Design review of a nanobody against a Streptomyces DNA ligase family protein

This site posed a problem of mixed chemistry: a binder had to cover exposed leucine, valine and alanine side chains while accommodating the aspartate, arginines, histidines and backbone groups around them. The target was an ATP-dependent DNA ligase family profile domain-containing protein from Streptomyces, possibly a single domain of it. All structures and outcomes here were predicted by computation, and none was measured.

Target sequence: MKLDGHRMIMWRTGDGVRLQARSGRYVTAAWGDLALASYHHLPAGTVLDGKAVIATEDGRISFEAAQARAASSPTRAHRLAAQRPAHYIAFDALQLPSGNVRPRPYTERRAALLNLLAELPANTPIQAVSATTDRDTAFTWYNTLHKHGCLRTTAVSRKERGG

Starting nanobody (VHH): QVQLVESGGGLVQAGGSLRLSCTASGRTSSLNDMAWFRQAPGKEREFLATVSLSDGSTYYMDSVKGRFTISRDKGKNTVYLQMDSLKPEDTAVYYCTAIEITDYALFYWGQGTQVTVSS

This is the structural model for those sequences.
Amino acid sequence: MKLDGHRMIMWRTGDGVRLQARSGRYVTAAWGDLALASYHHLPAGTVLDGKAVIATEDGRISFEAAQARAASSPTRAHRLAAQRPAHYIAFDALQLPSGNVRPRPYTERRAALLNLLAELPANTPIQAVSATTDRDTAFTWYNTLHKHGCLRTTAVSRKERGG
Amino acid sequence: QVQLVESGGGLVQAGGSLRLSCTASGRTSSLNDMAWFRQAPGKEREFLATVSLSDGSTYYMDSVKGRFTISRDKGKNTVYLQMDSLKPEDTAVYYCTAIEITDYALFYWGQGTQVTVSS
Repeated sequence: MKLDGHRMIMWRTGDGVRLQARSGRYVTAAWGDLALASYHHLPAGTVLDGKAVIATEDGRISFEAAQARAASSPTRAHRLAAQRPAHYIAFDALQLPSGNVRPRPYTERRAALLNLLAELPANTPIQAVSATTDRDTAFTWYNTLHKHGCLRTTAVSRKERGG
Repeated sequence: QVQLVESGGGLVQAGGSLRLSCTASGRTSSLNDMAWFRQAPGKEREFLATVSLSDGSTYYMDSVKGRFTISRDKGKNTVYLQMDSLKPEDTAVYYCTAIEITDYALFYWGQGTQVTVSS
């Protein structure tokens, strides 16, 4: 299990959204704010791989806040969402409206992800991760998010396991 | 399985107010939230505000905070959008949505109601 956020697949379908942990368990009820953001901002047929993160009032990414949200009943999770909305940091696109892109090289999927998310409003809570991030750049991640007033592309190393 | 009926739209002078309402019927016991969207001609559909049907908590997009207020009638699965200080830029079709969140977040939509703000 990853320790620095909640890994989930974001499925934007024609009439709704499904959020699914890598284990296959559905986590949509804990992350209704992300479900709304996904439905509004992503085209139908989009499937993304990424992590849910929550910033505290001081702008830092809080693993503890994400854990509290994930462990909450649906009612409590909804209340927590109103206080501290989640952001989704995408690092891969698995499907686009044009079709399944899983068979394509990662570099092509990454470019498509960046193109998709570049067209969203600047304050959208769905952002791409930067390929240059490692664990120690959590401070850089924090500074980047804080500087823009909402989550933007952040750097997360694919080798960083502990967050 | 869920039907949404909006009402309260119409023509209003700039600076005026309107109150939209939306009533959900059918299999409503599993609904979590109701929300308002709008779509102006030639523009993308815009989320405005949502309210929890369980505890009444609300969330607003910054674009409407302070001018629009979402509320609910606890006993009737009815939500309202109070729109104050209306501007010609608020002219749009306003849609009510209802959201059922289980393993899947399913969005139901109303037919929409026209709001026209004249100068």

Numbering runs sequentially along each chain and follows no antibody scheme. In the starting model, the binder's CDR3 lay along target residues T13 to R18 and reached Y26, T28, A29, L36 and Y39, while its framework met target Y39 and H40. Each candidate was made from the best design so far, called the parent, and all edits were to the binder.

1. S52T/A105V was predicted to weaken binding greatly. In the parent, S52 in CDR2 grazed target H78, and A105 in CDR3 made a backbone hydrogen bond with target V17. The candidate could not be placed reliably on the target, so neither beta-branched replacement could be singled out as the cause.

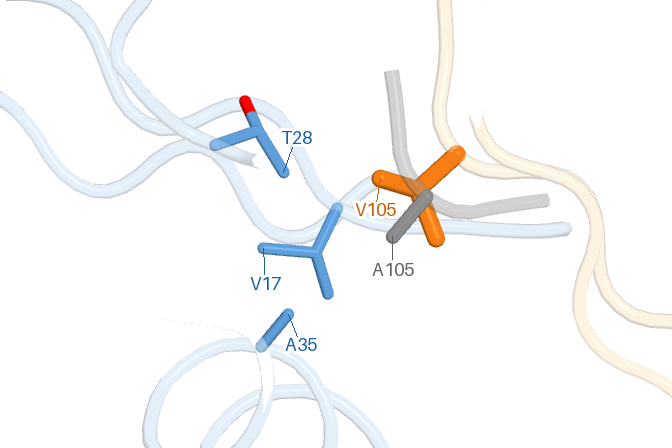
A105V laid onto the parent's pose near target V17, T28 and A35, with the old side chain gray, the new one orange and target residues blue. Dashes in these pictures mark polar contacts in a single prediction; only those that persist from model to model count as bonds in the text.

2. I101G/A105F left predicted binding about the same, and the parent was kept. Glycine gave up the packing of I101 against target T28 and A29. In a shifted pose, F105 covered those residues along with target V17 and A35, keeping its backbone bond. One CDR3 edit may have offset the other.

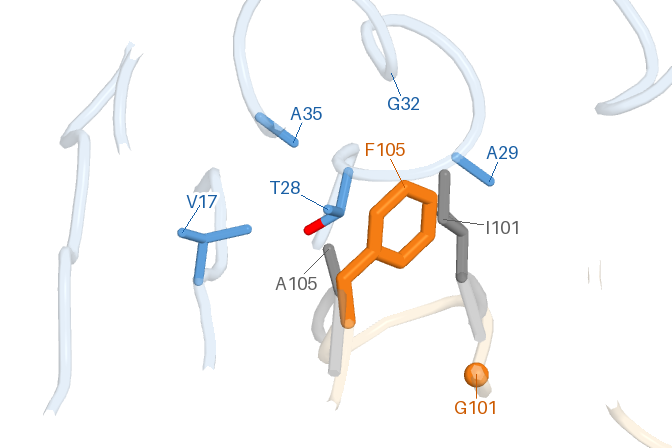
I101G and A105F near target V17, T28, A29 and A35.

3. With Y104F, the modelled interface deteriorated sharply. The parent's CDR3 tyrosine had rested on the target strand from G16 to R18 and hydrogen-bonded to T13, D15 and the G16 backbone. Removing only its hydroxyl left no dependable pose, suggesting that these polar contacts anchored the loop.

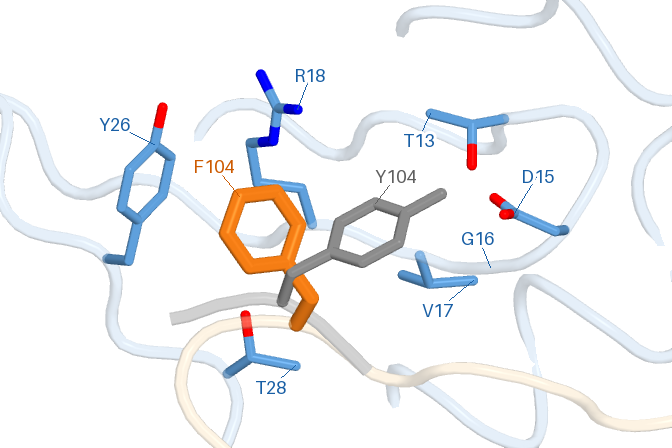
Y104F beside target T13, D15, G16, V17 and R18.

4. D33Q/S54A was predicted to strengthen binding, and this candidate became the parent. In CDR1, D33 had scarcely reached target H78, whereas the longer, neutral glutamine lay against it and formed a hydrogen bond. In CDR2, A54 met target T75, where serine had made no lasting contact. The pose shifted, bringing binder D55 against target R79 and binder F107 against target G16. Either edit could have driven the gain.

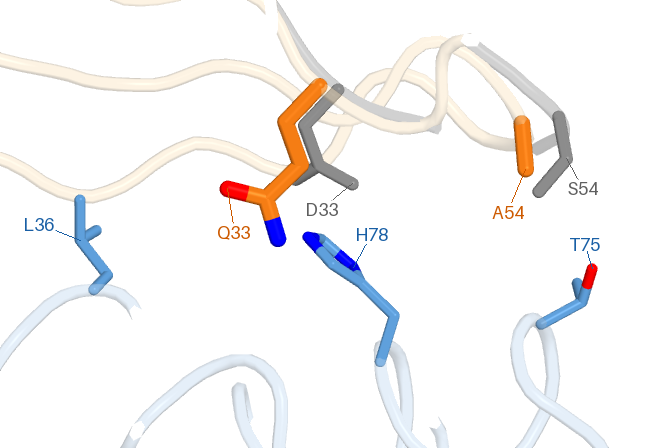
D33Q and S54A with target L36, T75 and H78.

5. T50D/L106V weakened predicted binding. Position 50 in CDR2 traded packing on target L36 for a hydrogen bond to target H78, perhaps putting a charge too near a nonpolar surface. The shorter V106 in CDR3 nearly lost touch with target D15, and binder Y104 lost its bond to the target G16 backbone.

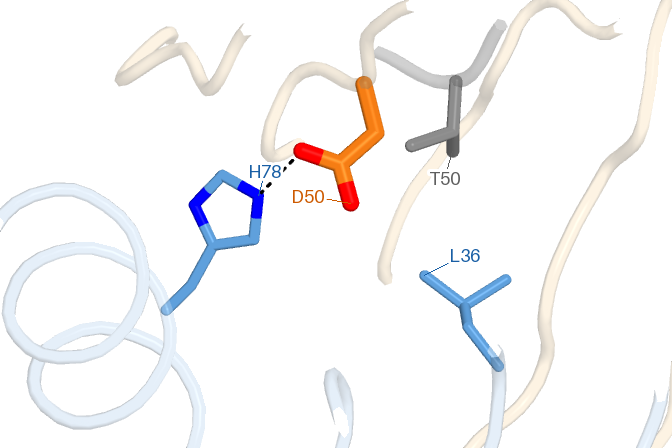
T50D with target L36 and H78.

6. The modelled interface deteriorated with T102I/D103L. Leucine preserved the contacts of D103 with target Y26 and T28, but I102 lost threonine's backbone bond to target A29. Binder Y104 also lost its hydrogen bonds to target T13, D15 and G16. The nonpolar pair may have unsettled CDR3, despite new packing of binder I99 on target L36.

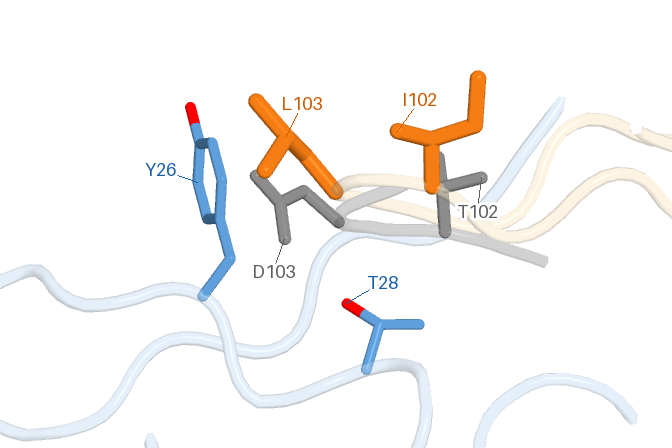
T102I and D103L near target Y26 and T28.

7. A105N/F107L was predicted to weaken binding severely. In the parent, these CDR3 positions paired with the target backbone at V17 and D15, and the F107 ring lay against target G16, L36 and Y39. No reliable pose emerged. Losing the ring was a plausible cause, although the asparagine could also have contributed.

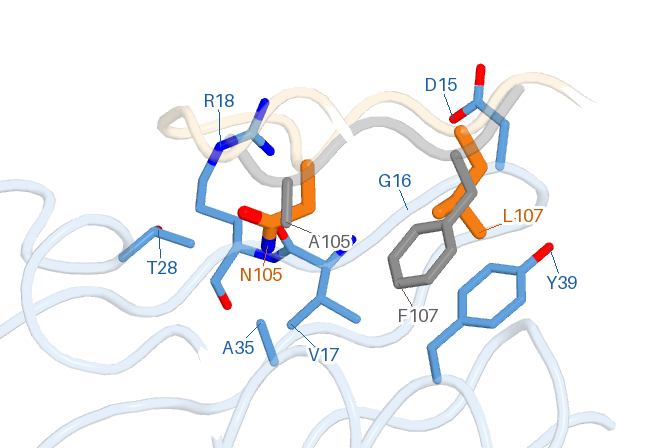
A105N and F107L laid onto the parent's pose near target D15, V17, A35 and Y39.

8. S57N/T102Q made the modelled interface deteriorate markedly. S57 in CDR2 had hydrogen-bonded to target H78, and T102 to the target A29 backbone, but both replacements made only glancing contacts. Binder D55 stopped packing against target R79, and binder Y104 lost its bonds to target T13 and D15, so both loops were affected.

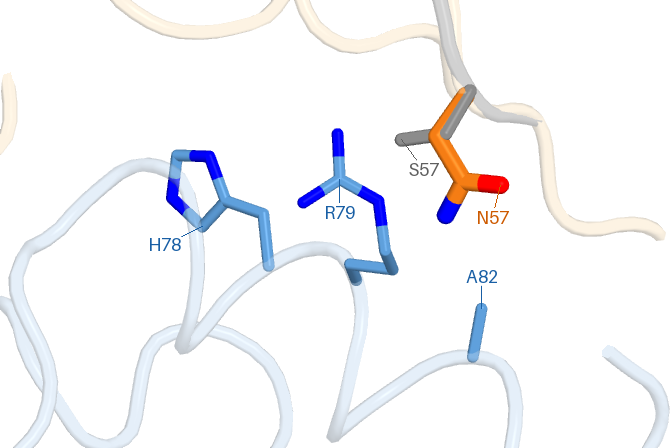
S57N near target H78, R79 and A82, with the parent laid onto the new pose.

9. F107M alone greatly weakened predicted binding. Methionine kept the backbone bond to target D15 and still touched target L36 and Y39, but no longer G16, while binder I99 gained contact with L36. These modest changes hardly explained so large a loss; a flexible chain may have filled the space less well than a flat ring.

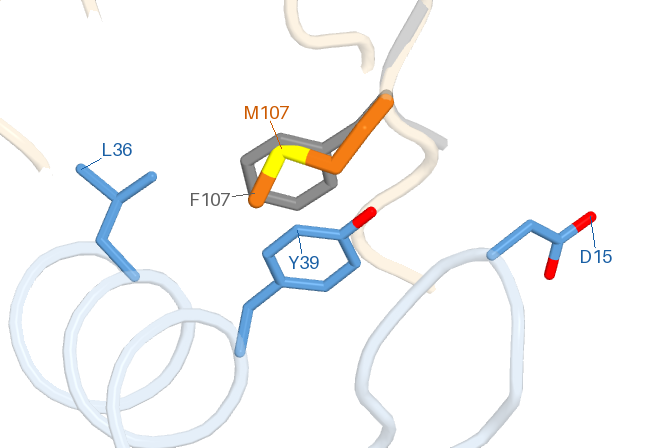
F107M near target D15, L36 and Y39, with the parent laid onto the new pose.

10. D55E/Y104L was predicted to weaken binding. E55 in CDR2 reached target T75 and formed a salt bridge with target R79. L104, however, touched only target R18 and had none of tyrosine's hydrogen bonds, a loss that probably outweighed any benefit from the glutamate.

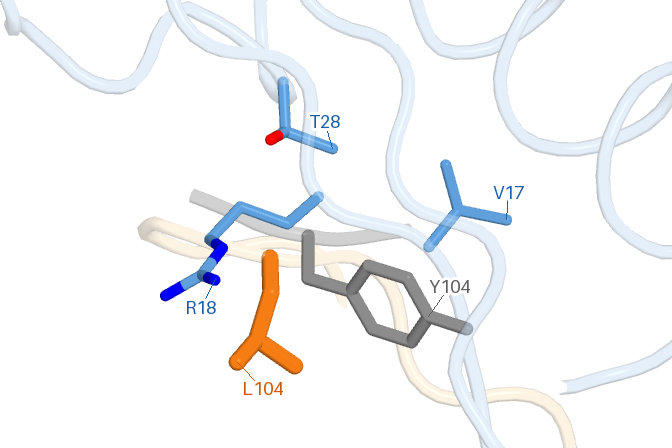
Y104L near target V17, R18 and T28, with the parent laid onto the new pose.

11. With S52F/L106V, predicted binding fell steeply. Binder S52 had sat against target H78 and binder L106 against target D15, but the candidate found no trustworthy placement. Phenylalanine may have crowded the histidine, though L106V had also been part of candidate 5 and could have shared the blame.

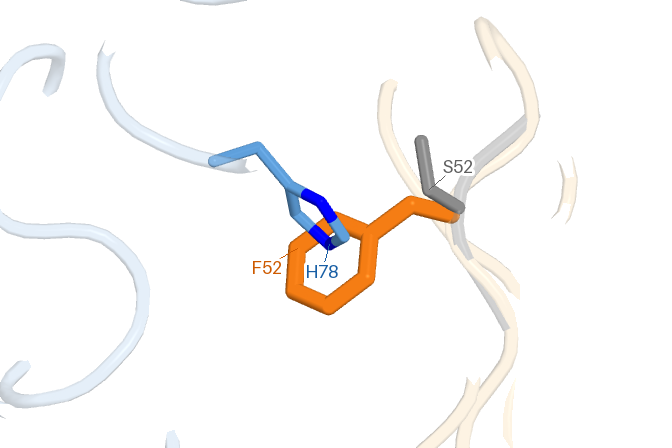
S52F laid onto the parent's pose beside target H78.

12. L106R/F107Y improved the modelled interface, and both edits were carried forward. Arginine still lay against target D15 and added a salt bridge, giving that acid a complementary charge. Tyrosine retained the ring's contacts and hydrogen-bonded to the target L36 backbone. Binder D55 lost its packing on target R79. This candidate did not separate the two edits' contributions.

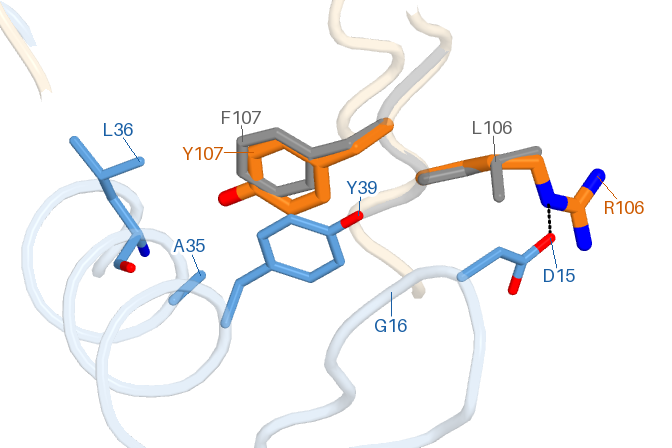
L106R and F107Y near target D15, G16, L36 and Y39, with the parent laid onto the new pose.

13. Y107I was predicted to weaken binding. Isoleucine held the backbone bond to target D15 and the contact with target Y39, but lost target G16 and L36. Binder I99 picked up contact with L36, apparently without making up the difference. As with methionine, an aliphatic chain seemed a poor substitute for the ring.

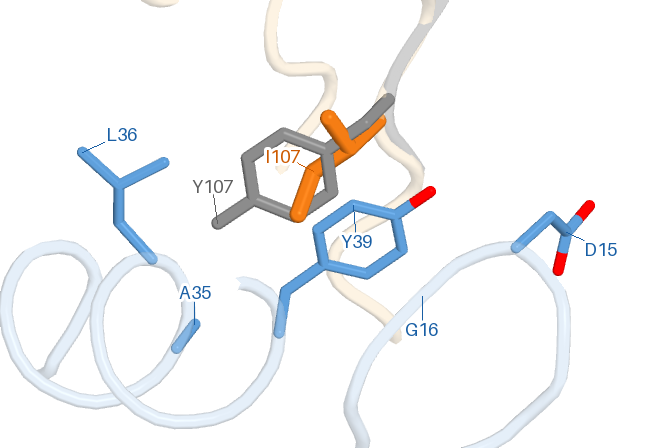
Y107I with target D15, G16, L36 and Y39.

14. The modelled interface deteriorated greatly with S57Y/D103M. Tyrosine lay against target R79 and A82 but lacked serine's hydrogen bond to target H78. M103 kept the aspartate's contacts, yet the pose moved, and binder Y104 lost its hold on target T13 and its bond to target D15. Added bulk at position 57 may have displaced the binder.

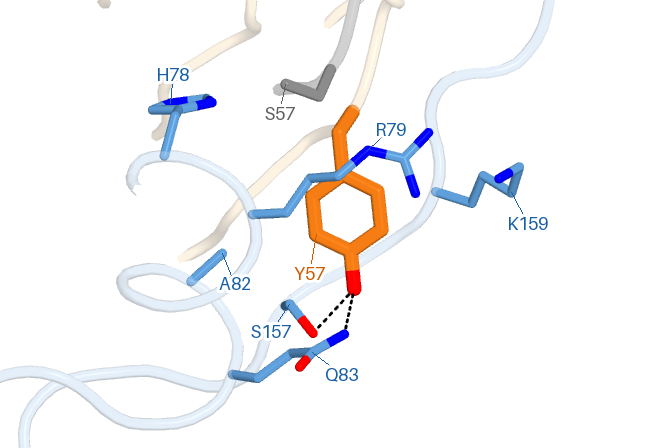
S57Y near target H78, R79, A82 and Q83.

15. M34A strengthened predicted binding and gave the new parent. Neither residue at this CDR1 position made steady contact with the target. Elsewhere, binder T50 gained a hydrogen bond to target H78, and binder A54 left target T75. The benefit was presumably indirect, perhaps from altered packing beneath the loops.

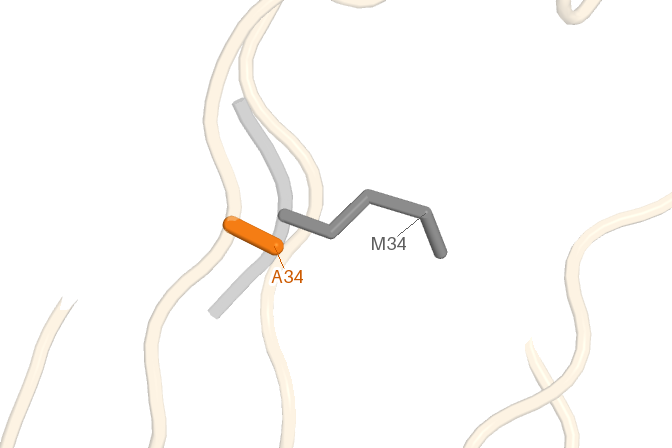
M34A, with no target residue close enough to be drawn.

16. S57G was predicted to weaken binding sharply. Glycine lost serine's hydrogen bond to target H78 and its packing against target R79, and the salt bridge from binder D55 to R79 also disappeared. Together with candidates 8 and 14, this single edit suggested that a small hydroxyl side chain suited the position.

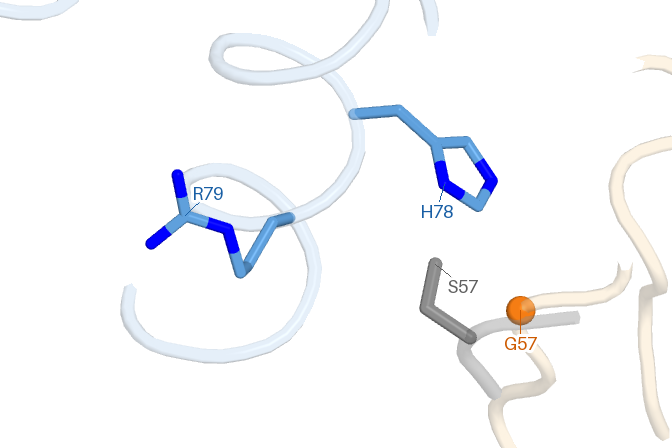
S57G beside target H78 and R79.

17. With Q33V/Y107F, the modelled interface improved, and the candidate became the parent. Valine packed against target H78, as glutamine had. Phenylalanine kept the ring's packing but gave up hydrogen bonds to the target backbone at A35 and L36. Binder A54 regained target T75, while binder T50 stopped packing on H78. The contacts did not clearly explain the gain, but the hydroxyl at 107 appeared dispensable.

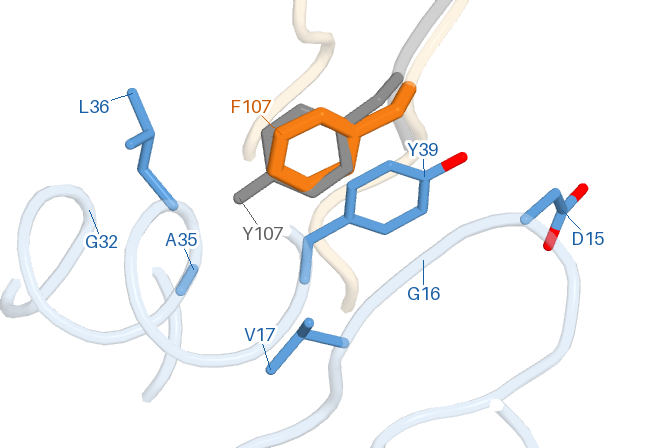
Y107F with target D15, G16, A35, L36 and Y39.

18. D103S/F107R greatly weakened predicted binding. In the parent, D103 had contacted target Y26 and T28, and F107 had covered target G16, L36 and Y39. The candidate had no credible pose. A charge on that largely nonpolar patch was a likely cause, although the serine was not tested alone.

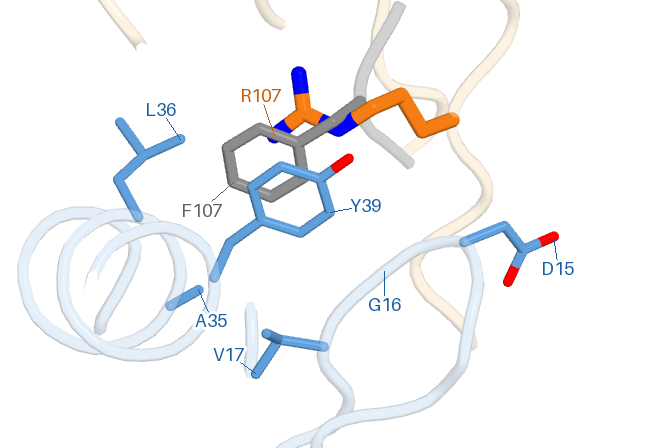
F107R near target D15, G16, L36 and Y39.

The best design was candidate 17, which differed from the start by D33V/M34A/S54A/L106R and was predicted to bind far more strongly, with a confidently modelled interface.

Final sequence: QVQLVESGGGLVQAGGSLRLSCTASGRTSSLNVAAWFRQAPGKEREFLATVSLADGSTYYMDSVKGRFTISRDKGKNTVYLQMDSLKPEDTAVYYCTAIEITDYARFYWGQGTQVTVSS

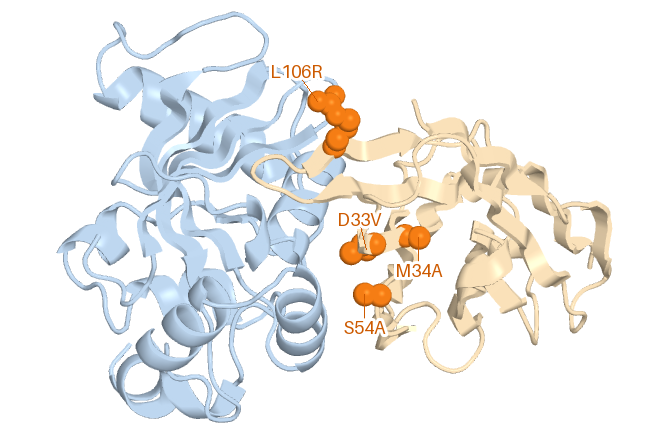
The whole final complex, with the target pale blue, the binder pale orange and side chains that differ from the start as orange spheres.

The predictions favored a CDR3 whose backbone paired with target D15, V17 and A29 through binder positions 107, 105 and 102. On that loop they favored tyrosine at 104 for hydrogen bonds to target T13, D15 and G16, and an aromatic ring at 107 against target G16, L36 and Y39. Arginine at 106 complemented target D15, although it was never tested alone. Binder framework residues F37, R45, F47 and W109, never edited, covered target L36, Y39 and H40.

Against the target helix bearing T75, H78 and R79, the favored binder had serine at 57, supported by T50, S52 and an acidic D55. Small nonpolar residues at 33, 34 and 54 accompanied the predicted gains, with only M34A isolated. The predictions disfavored replacing Y104 or S57, putting a nonaromatic side chain at 107, and making edits elsewhere that cost Y104 its hydrogen bonds. Less certainly, because the evidence came from paired edits, they also disfavored larger residues at 52, an acid at 50, valine at 106 and replacing T102.